The target was a phage baseplate upper protein from Burkholderiales, possibly a single domain of it.

Target sequence: MAAIKIYRGDTWQRAWIIKDGAGNPVDLTGAAARLHVRDADGVKVMEASTADGRLTLQSAAGRIDLVMPASATAVAPASYRFDIEVTYPSGVRITYEQATLLVMEDMSRD

Starting antibody Fv, with heavy (HC) and light (LC) chains each numbered sequentially: VH: EVQLVESGGGLVQPGGSLRLSCAASGFSLRYYNISWVRQAPGKGLEWVASIDAELNIGDYADSVKGRFTISADTSKNTAYLQMNSLRAEDTAVYYCAREDDYNYSFDLWGQGTLVTVSS VL: DIQMTQSPSSLSASVGDRVTITCRASQDIRNWLAWYQQKPGKAPKLLIYSASKLQSGVPSRFSGSGSGTDFTLTISSLQPEDFATYYCQQNLVEPYTFGQGTKVEIK

Predicted structure:
Amino acid sequence: MAAIKIYRGDTWQRAWIIKDGAGNPVDLTGAAARLHVRDADGVKVMEASTADGRLTLQSAAGRIDLVMPASATAVAPASYRFDIEVTYPSGVRITYEQATLLVMEDMSRD
Amino acid sequence: EVQLVESGGGLVQPGGSLRLSCAASGFSLRYYNISWVRQAPGKGLEWVASIDAELNIGDYADSVKGRFTISADTSKNTAYLQMNSLRAEDTAVYYCAREDDYNYSFDLWGQGTLVTVSS
Amino acid sequence: DIQMTQSPSSLSASVGDRVTITCRASQDIRNWLAWYQQKPGKAPKLLIYSASKLQSGVPSRFSGSGSGTDFTLTISSLQPEDFATYYCQQNLVEPYTFGQGTKVEIK
């Protein structure tokens, strides 16, 4: 995944389809998900989860939707790392979507 | 003026290699994601690969993974697509495009460069 | 992947006509949809972003509407220079996918 770019203090919206080794969407029924954003020192600066409502699942489609509120994205402009972790009803826990988030200063939005 | 200019297309045998260039002018490549989008003759648009030029982090469509490598040289303000193990189905006009930082649409396109892979 | 289906595949219309092109996403993409115009032998050009926002420099006869799965591009009064193929694209879920295109021919 190329870096995702957002402006500081803007709502961050994105969605992911989680696929198995055969390329089919996985069934997320009963699963929980979390997304953590960390700086270069490993310090968590943003988070989202199914528990806090910032992540929602479209379970039959294997899809995870993110809405990160503007207040949560008001962090220092920098390059951050994020991952998405899914915990299935079985207790199996898998990390997906290890990628880069670039937070930019809002200089111009015409 | 703000523009992207592709080069490096041509005729190549199946199994061959070709390197495309995407030169940016009027803006710095380092601040944007750059994508390659291709269009086979008489067909629609297909995303191929994207890169963050500053971080040099690329991503690929499944149809080209392992065969194509996207890269960027910010000192030359240019992105590249190295295409190896070419197949007839890779025949297309290849466009580079700039991804808008806010809405992620492709707001700037080059003129395209034709790649023909014929057996 | 999210599939984008355009309708119709082609149409013919007269100068001055109102033209409507539809795009349907296989999943909810909210408003993360762009429209592009491509003339023969030329690169695509962005018309509409975020489903309904007009790109700078694009004539106001172009408009976009819709959200969720059903989207519409409208040309309120077709001009001779609007002969082109139009593509929709979703950019909520990678890979960003394009519709198959709608060719507009001027009678």

All structures and binding effects described here are computational predictions, not experimental measurements.

In round 1, HC Leu55→Gln and LC Val93→Tyr greatly reduced predicted binding relative to the starting design, which remained the reference. Leu55 had rested against target Thr100, and Val93 against target Ala15 and Ile17. The variant could not be placed reliably on the target, so its contacts were unknown. Glutamine may have weakened a nonpolar contact, or tyrosine may have crowded a site suited to valine.

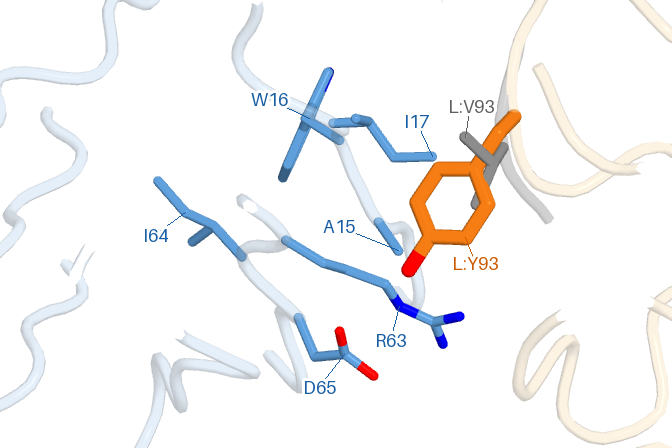
LC Val93→Tyr overlaid on the reference pose near target Ala15 and Ile17, with the old side chain gray, the new one orange and target residues blue. Only one of the repeated predictions is pictured each time, with dashes for its possible hydrogen bonds; a bond that most other predictions lack is treated as absent in the text.

In round 2, HC Asp52→Met, HC Tyr102→Lys and LC Tyr49→Glu appeared to help predicted binding, and all three entered the reference. Met52 gave up the aspartate's salt bridge to target Lys5 but extended its packing from Ala3 to Ile4, Lys5 and Leu102. HC Lys102 still lay against target Tyr7 and added salt bridges to Asp10 and Asp106, while LC position 49 made no stable contact before or after. HC Ile57 gained contact with target Ala3. Broader packing and charge pairing plausibly outweighed the contacts lost from HC Asn33 to target Ala3 and Lys5, and from HC Asp101 to target Met104.

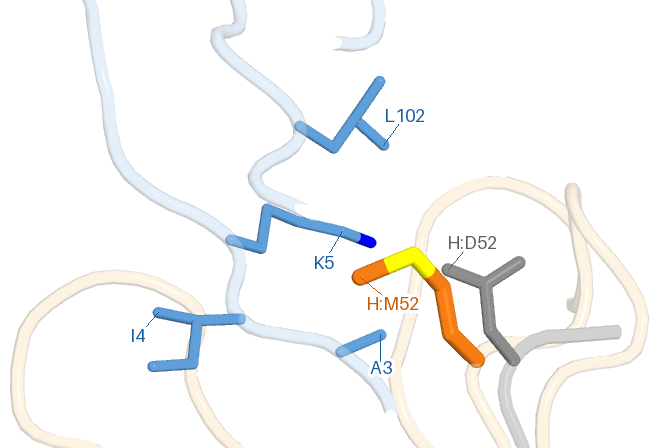
HC Asp52→Met with target Ala3, Ile4, Lys5 and Leu102.

In round 3, HC Tyr31→Asn, HC Gly58→Ser and LC Leu92→Lys amounted to a large downgrade in predicted binding and were discarded. Tyr31 had formed a backbone hydrogen bond to target Lys5, and Gly58 had grazed Ala2. Leu92 had packed against target Arg14 and Ala15, with a main-chain hydrogen bond to the latter. No reliable complex emerged, although repulsion between the new lysine and Arg14 was one possible cause.

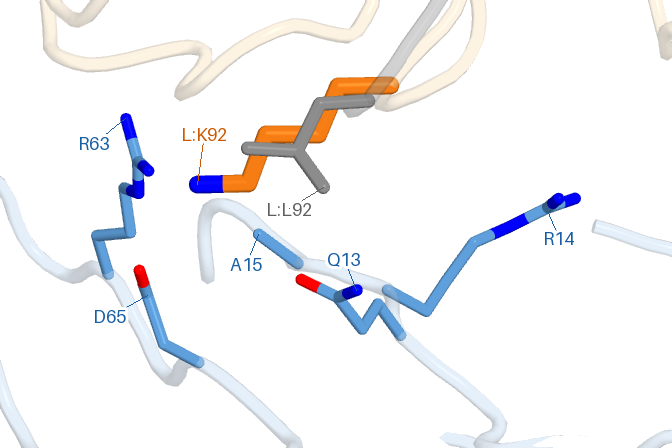
LC Leu92→Lys overlaid on the reference pose near target Arg14 and Ala15.

Round 4 introduced HC Asp59→Val and LC Trp32→Tyr; predicted binding fell far below the reference, which was retained. Packing at position 59 shifted from target Met1 to Ala2. Tyr32 kept the tryptophan's contact with target Gln13 and added a hydrogen bond to it, while LC Leu92 lost its main-chain bond to target Ala15. The smaller ring may have covered less surface, but these modest changes did not explain so large a decline.

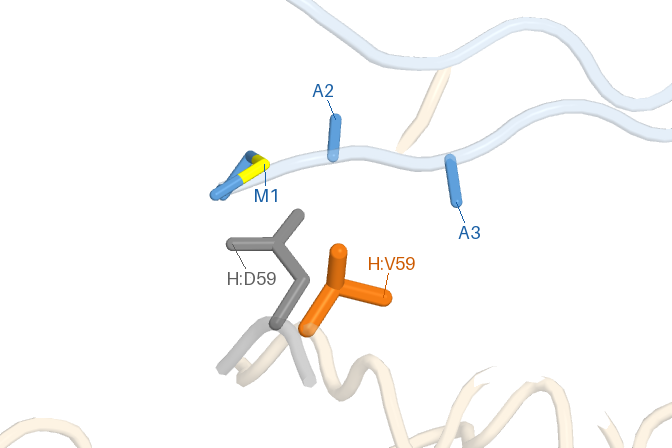
HC Asp59→Val with target Met1, Ala2 and Ala3.

In round 5, HC Glu54→Trp, HC Lys102→Trp and LC Gln27→Tyr were predicted to be strongly detrimental and were not kept. The variant's position on the target was uncertain. Tryptophan could not reproduce the salt bridges from Lys102 to target Asp10 and Asp106, and tyrosine may have disrupted the hydrogen bond from Gln27 to target Arg63. Glu54 had only brushed target Leu102.

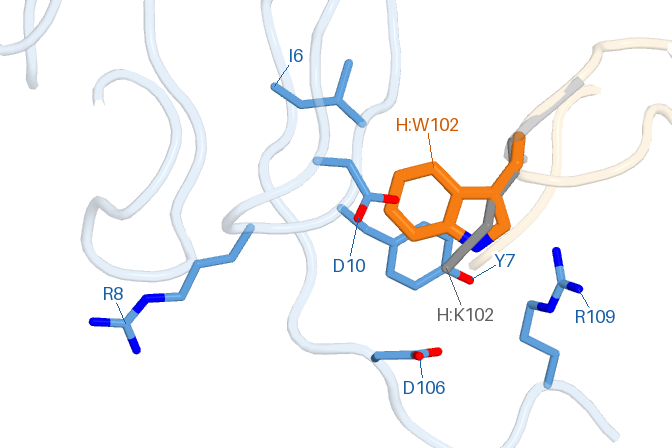
HC Lys102→Trp overlaid on the reference pose near target Tyr7, Asp10 and Asp106.

In round 6, HC Asp100→Leu and LC Val93→Leu sharply reduced predicted binding, leaving the reference unchanged and yielding no dependable binding geometry. Asp100 had lacked a persistent target contact but may have helped shape HC CDR3. Leucine preserved the hydrophobicity of Val93, yet its extra length and different branching may have fitted poorly against target Ala15 and Ile17.

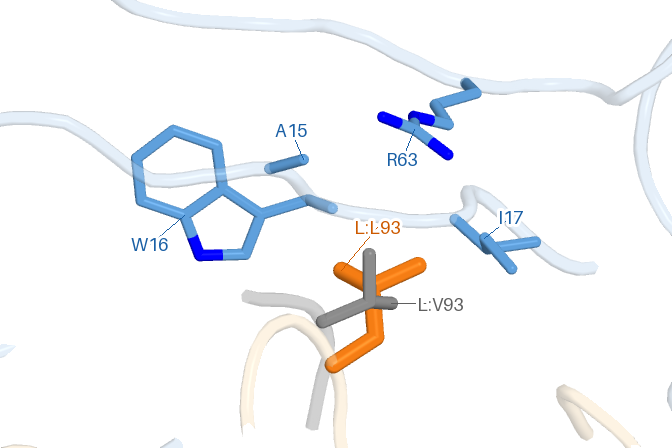
LC Val93→Leu overlaid on the reference pose near target Ala15 and Ile17.

In round 7, HC Ile57→Asn, LC Leu92→Gln and LC Val93→Trp appeared to hurt predicted binding severely and were dropped. Ile57 had packed against target Ala2, Ala3 and Thr100, while Leu92 and Val93 had together covered target Arg14, Ala15 and Ile17. The new contacts could not be established. Two aliphatic side chains became polar and another became much bulkier, any of which could have spoiled the packing.

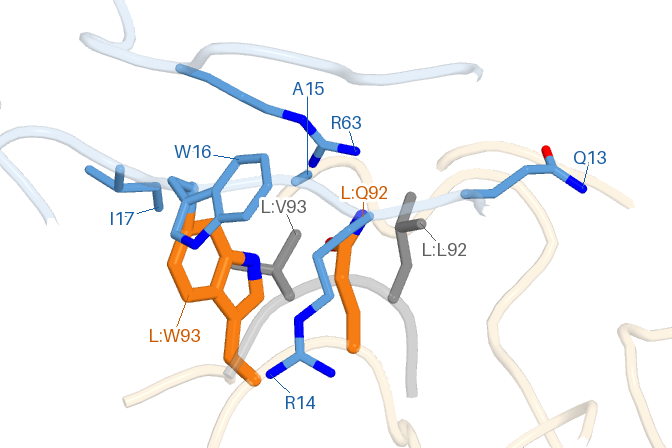
LC Val93→Trp and Leu92→Gln with target Arg14, Ala15 and Ile17.

In round 8, HC Glu54→Ile, HC Lys102→Tyr and LC Glu49→Tyr represented a major downgrade in predicted binding and were rejected. No trustworthy pose was obtained. Tyr102 removed the charge that had paired with target Asp10 and Asp106, but the starting design had adopted a defined pose with both of these tyrosines. The change at Glu54, despite its marginal contact with target Leu102, or the combination with HC Met52 may therefore have contributed.

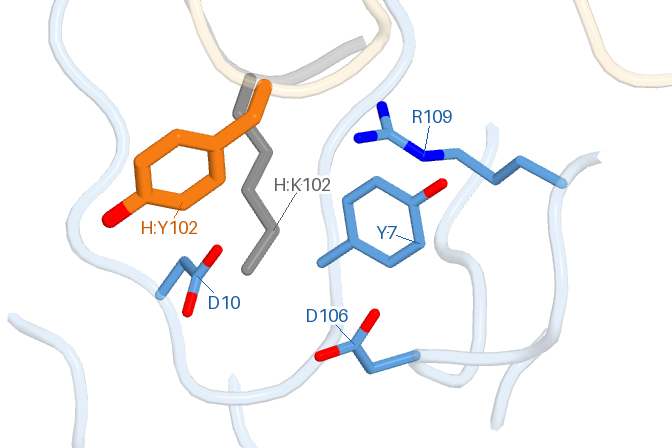
HC Lys102→Tyr overlaid on the reference pose near target Tyr7, Asp10 and Asp106.

Round 9 introduced LC Asp28→Thr and LC Trp32→Gln; predicted binding was far below the reference, and neither was retained. The binding mode was unresolved. Asp28 had bonded to target Arg63 through its backbone, which threonine could in principle also do, although without a complementary charge. Glutamine removed the broad ring that had lain against target Gln13, consistent with a preference for tryptophan there.

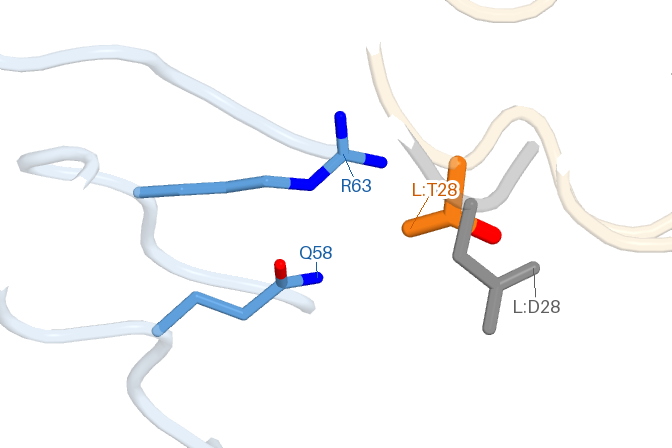
LC Asp28→Thr with target Gln58 and Arg63.

In round 10, HC Tyr32→Asp, HC Asp59→Ala and HC Asp100→Pro were predicted to be detrimental, and the reference stood. Position 32 still only skimmed target Lys5, Ala59 kept the contact with Met1 and added Ala2, and position 100 still had no stable partner. However, HC Tyr104 lost its hydrogen bond to the target Lys5 backbone. Proline, which constrains the main chain, may have altered the loop carrying that tyrosine.

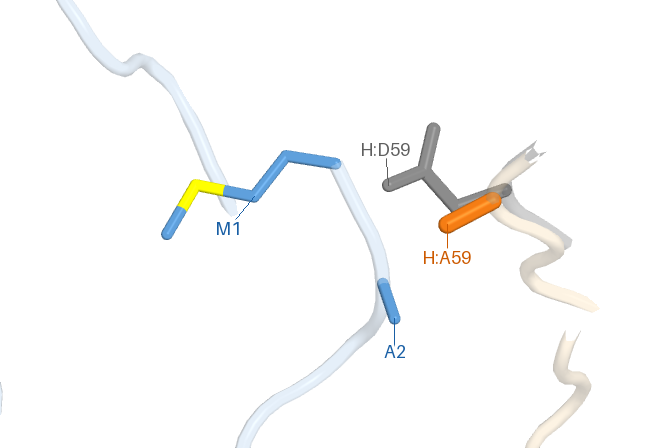
HC Asp59→Ala with target Met1 and Ala2.

In round 11, HC Glu54→Gly, HC Arg98→Ala and HC Asp100→Glu greatly reduced predicted binding and were set aside. The variant had no well-defined placement. Glu54 had scarcely reached target Leu102, and neither Arg98 nor Asp100 had engaged the target consistently, so direct contacts offered no explanation. An effect on loop conformation was possible.

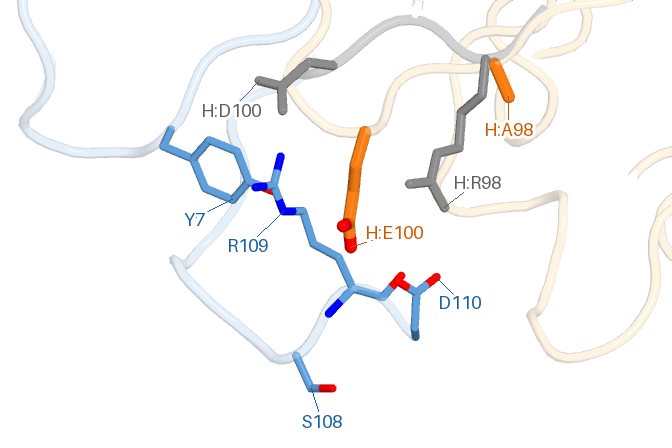
HC Asp100→Glu and Arg98→Ala overlaid on the reference pose near target Tyr7, Arg109 and Asp110.

In round 12, HC Arg98→Gly, HC Lys102→Arg and LC Leu92→Met appeared roughly neutral for predicted binding, so the reference was kept. Arg102 reproduced the packing against target Tyr7 and both salt bridges, suggesting that either basic residue suited this acidic patch. Met92 retained only its packing against target Ala15, and LC Arg30 lost a salt bridge to target Asp65. Gly98, like the arginine, made no lasting contact, and its tolerance argued against the loss of Arg98 alone explaining round 11.

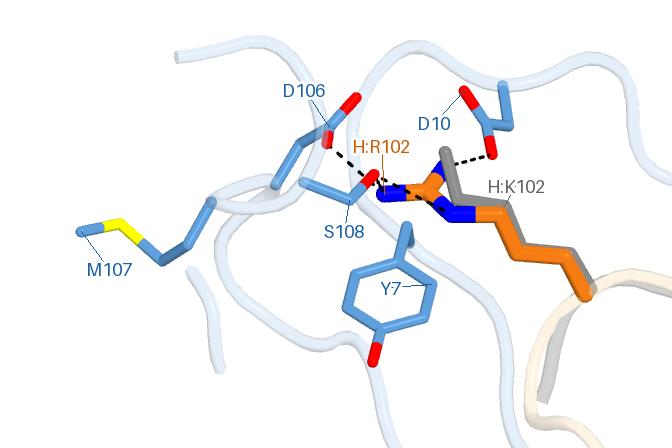
HC Lys102→Arg with target Tyr7, Asp10 and Asp106.

In round 13, HC Gly58→Thr and LC Glu94→Gln amounted to an upgrade in predicted binding, and both entered the reference. The glancing contact at position 58 moved from target Ala2 to Met1. Gln94 surrendered the glutamate's salt bridge to target Arg14 and lightly touched Ala2. Arg14 instead gained packing from HC Tyr104 and a hydrogen bond from the LC Asn91 backbone, which may have compensated. HC Met52 lost contact with target Ile4, and LC Leu92 lost its main-chain bond to target Ala15, suggesting that this bond was dispensable.

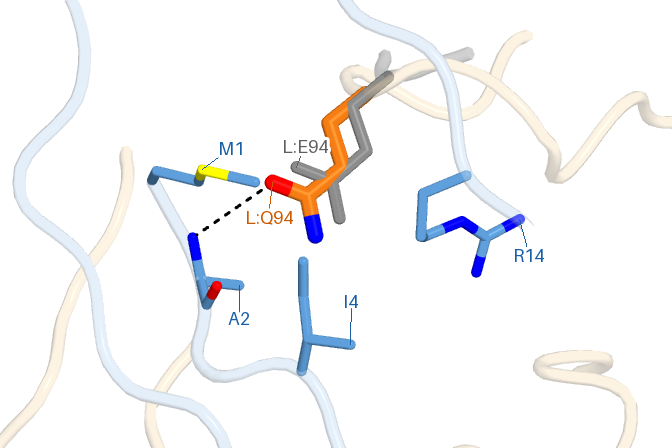
LC Glu94→Gln with target Met1, Ala2 and Arg14.

Round 14 introduced HC Tyr104→Asn and LC Arg30→Pro; predicted binding dropped far below the reference, and both were discarded. Tyr104 had hydrogen-bonded to the target Lys5 backbone and packed against Lys5 and Arg14, whereas the shorter asparagine held no stable contact. Pro30 merely grazed target Gln13, losing the arginine's hydrogen bond to it and its salt bridge to Asp65. The bond from LC Asn91 to target Arg14 also disappeared. Losses on both chains probably accounted for the decline.

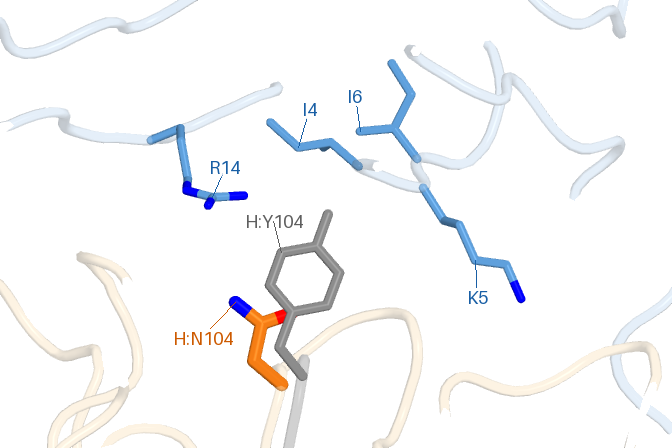
HC Tyr104→Asn with target Lys5 and Arg14.

In round 15, HC Tyr31→Phe, HC Tyr32→Val and LC Asn91→Thr were predicted to be beneficial and were carried forward. Phe31 kept the backbone hydrogen bond to target Lys5 and added packing against Leu102, a suitable partner for a nonpolar ring. Val32 remained marginal to target Lys5, Thr91 preserved the backbone bond to Arg14, and LC Gln94 settled against target Ala2. The added packing may have helped, although no replacement was tested alone.

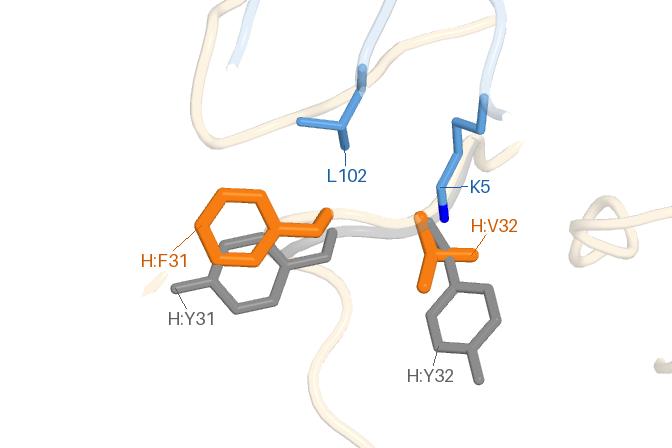
HC Tyr31→Phe and Tyr32→Val with target Lys5 and Leu102.

The round 15 design was the best overall, with a confidently modelled interface and far better predicted binding than the start. It carried HC Phe31, Val32, Met52, Thr58 and Lys102, and LC Glu49, Thr91 and Gln94.

Final sequence: VH: EVQLVESGGGLVQPGGSLRLSCAASGFSLRFVNISWVRQAPGKGLEWVASIMAELNITDYADSVKGRFTISADTSKNTAYLQMNSLRAEDTAVYYCAREDDKNYSFDLWGQGTLVTVSS VL: DIQMTQSPSSLSASVGDRVTITCRASQDIRNWLAWYQQKPGKAPKLLIESASKLQSGVPSRFSGSGSGTDFTLTISSLQPEDFATYYCQQTLVQPYTFGQGTKVEIK

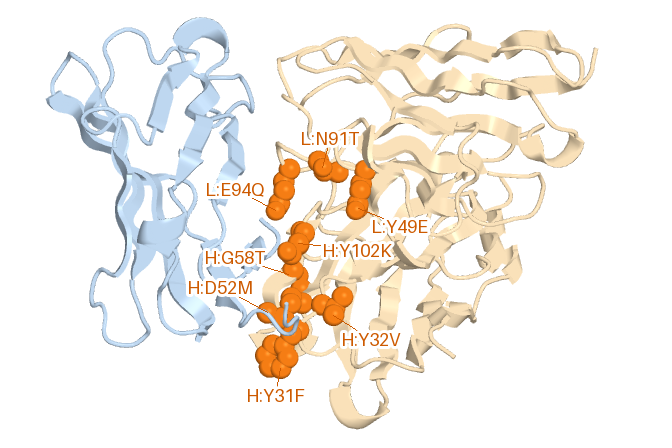
The final complex, with the target pale blue, the binder pale orange and side chains differing from the start shown as orange spheres.

The predictions favored a binder that engaged the target's N-terminal segment mainly through the HC. HC Tyr104 supplied an aromatic ring against target Lys5 and Arg14 and a hydrogen bond to the Lys5 backbone. Acidic HC Asp101 paired with target Lys5 and contacted Tyr7, while lysine or arginine at HC position 102 complemented target Asp10. Nonpolar HC Phe31 covered target Leu102, and HC Ile57 covered Ala2, Ala3 and Thr100. On the LC, the favored arrangement placed Trp32 and Arg30 at target Gln13, Gln27 and Asp28 at Arg63, and aliphatic Leu92 and Val93 over Arg14, Ala15 and Ile17. Hydrogen bonds from LC Tyr96 and the Thr91 backbone served target Arg14 without an acid at LC position 94.

The predictions disfavored variants with larger residues at LC position 93, polar ones at LC position 92, smaller ones at LC position 32, or loss of HC Tyr104 and LC Arg30. Variants replacing HC Glu54, Asp59 or Asp100 also fared poorly, despite the limited contacts of these residues. Because replacements were always made in groups, each positional preference remained an inference.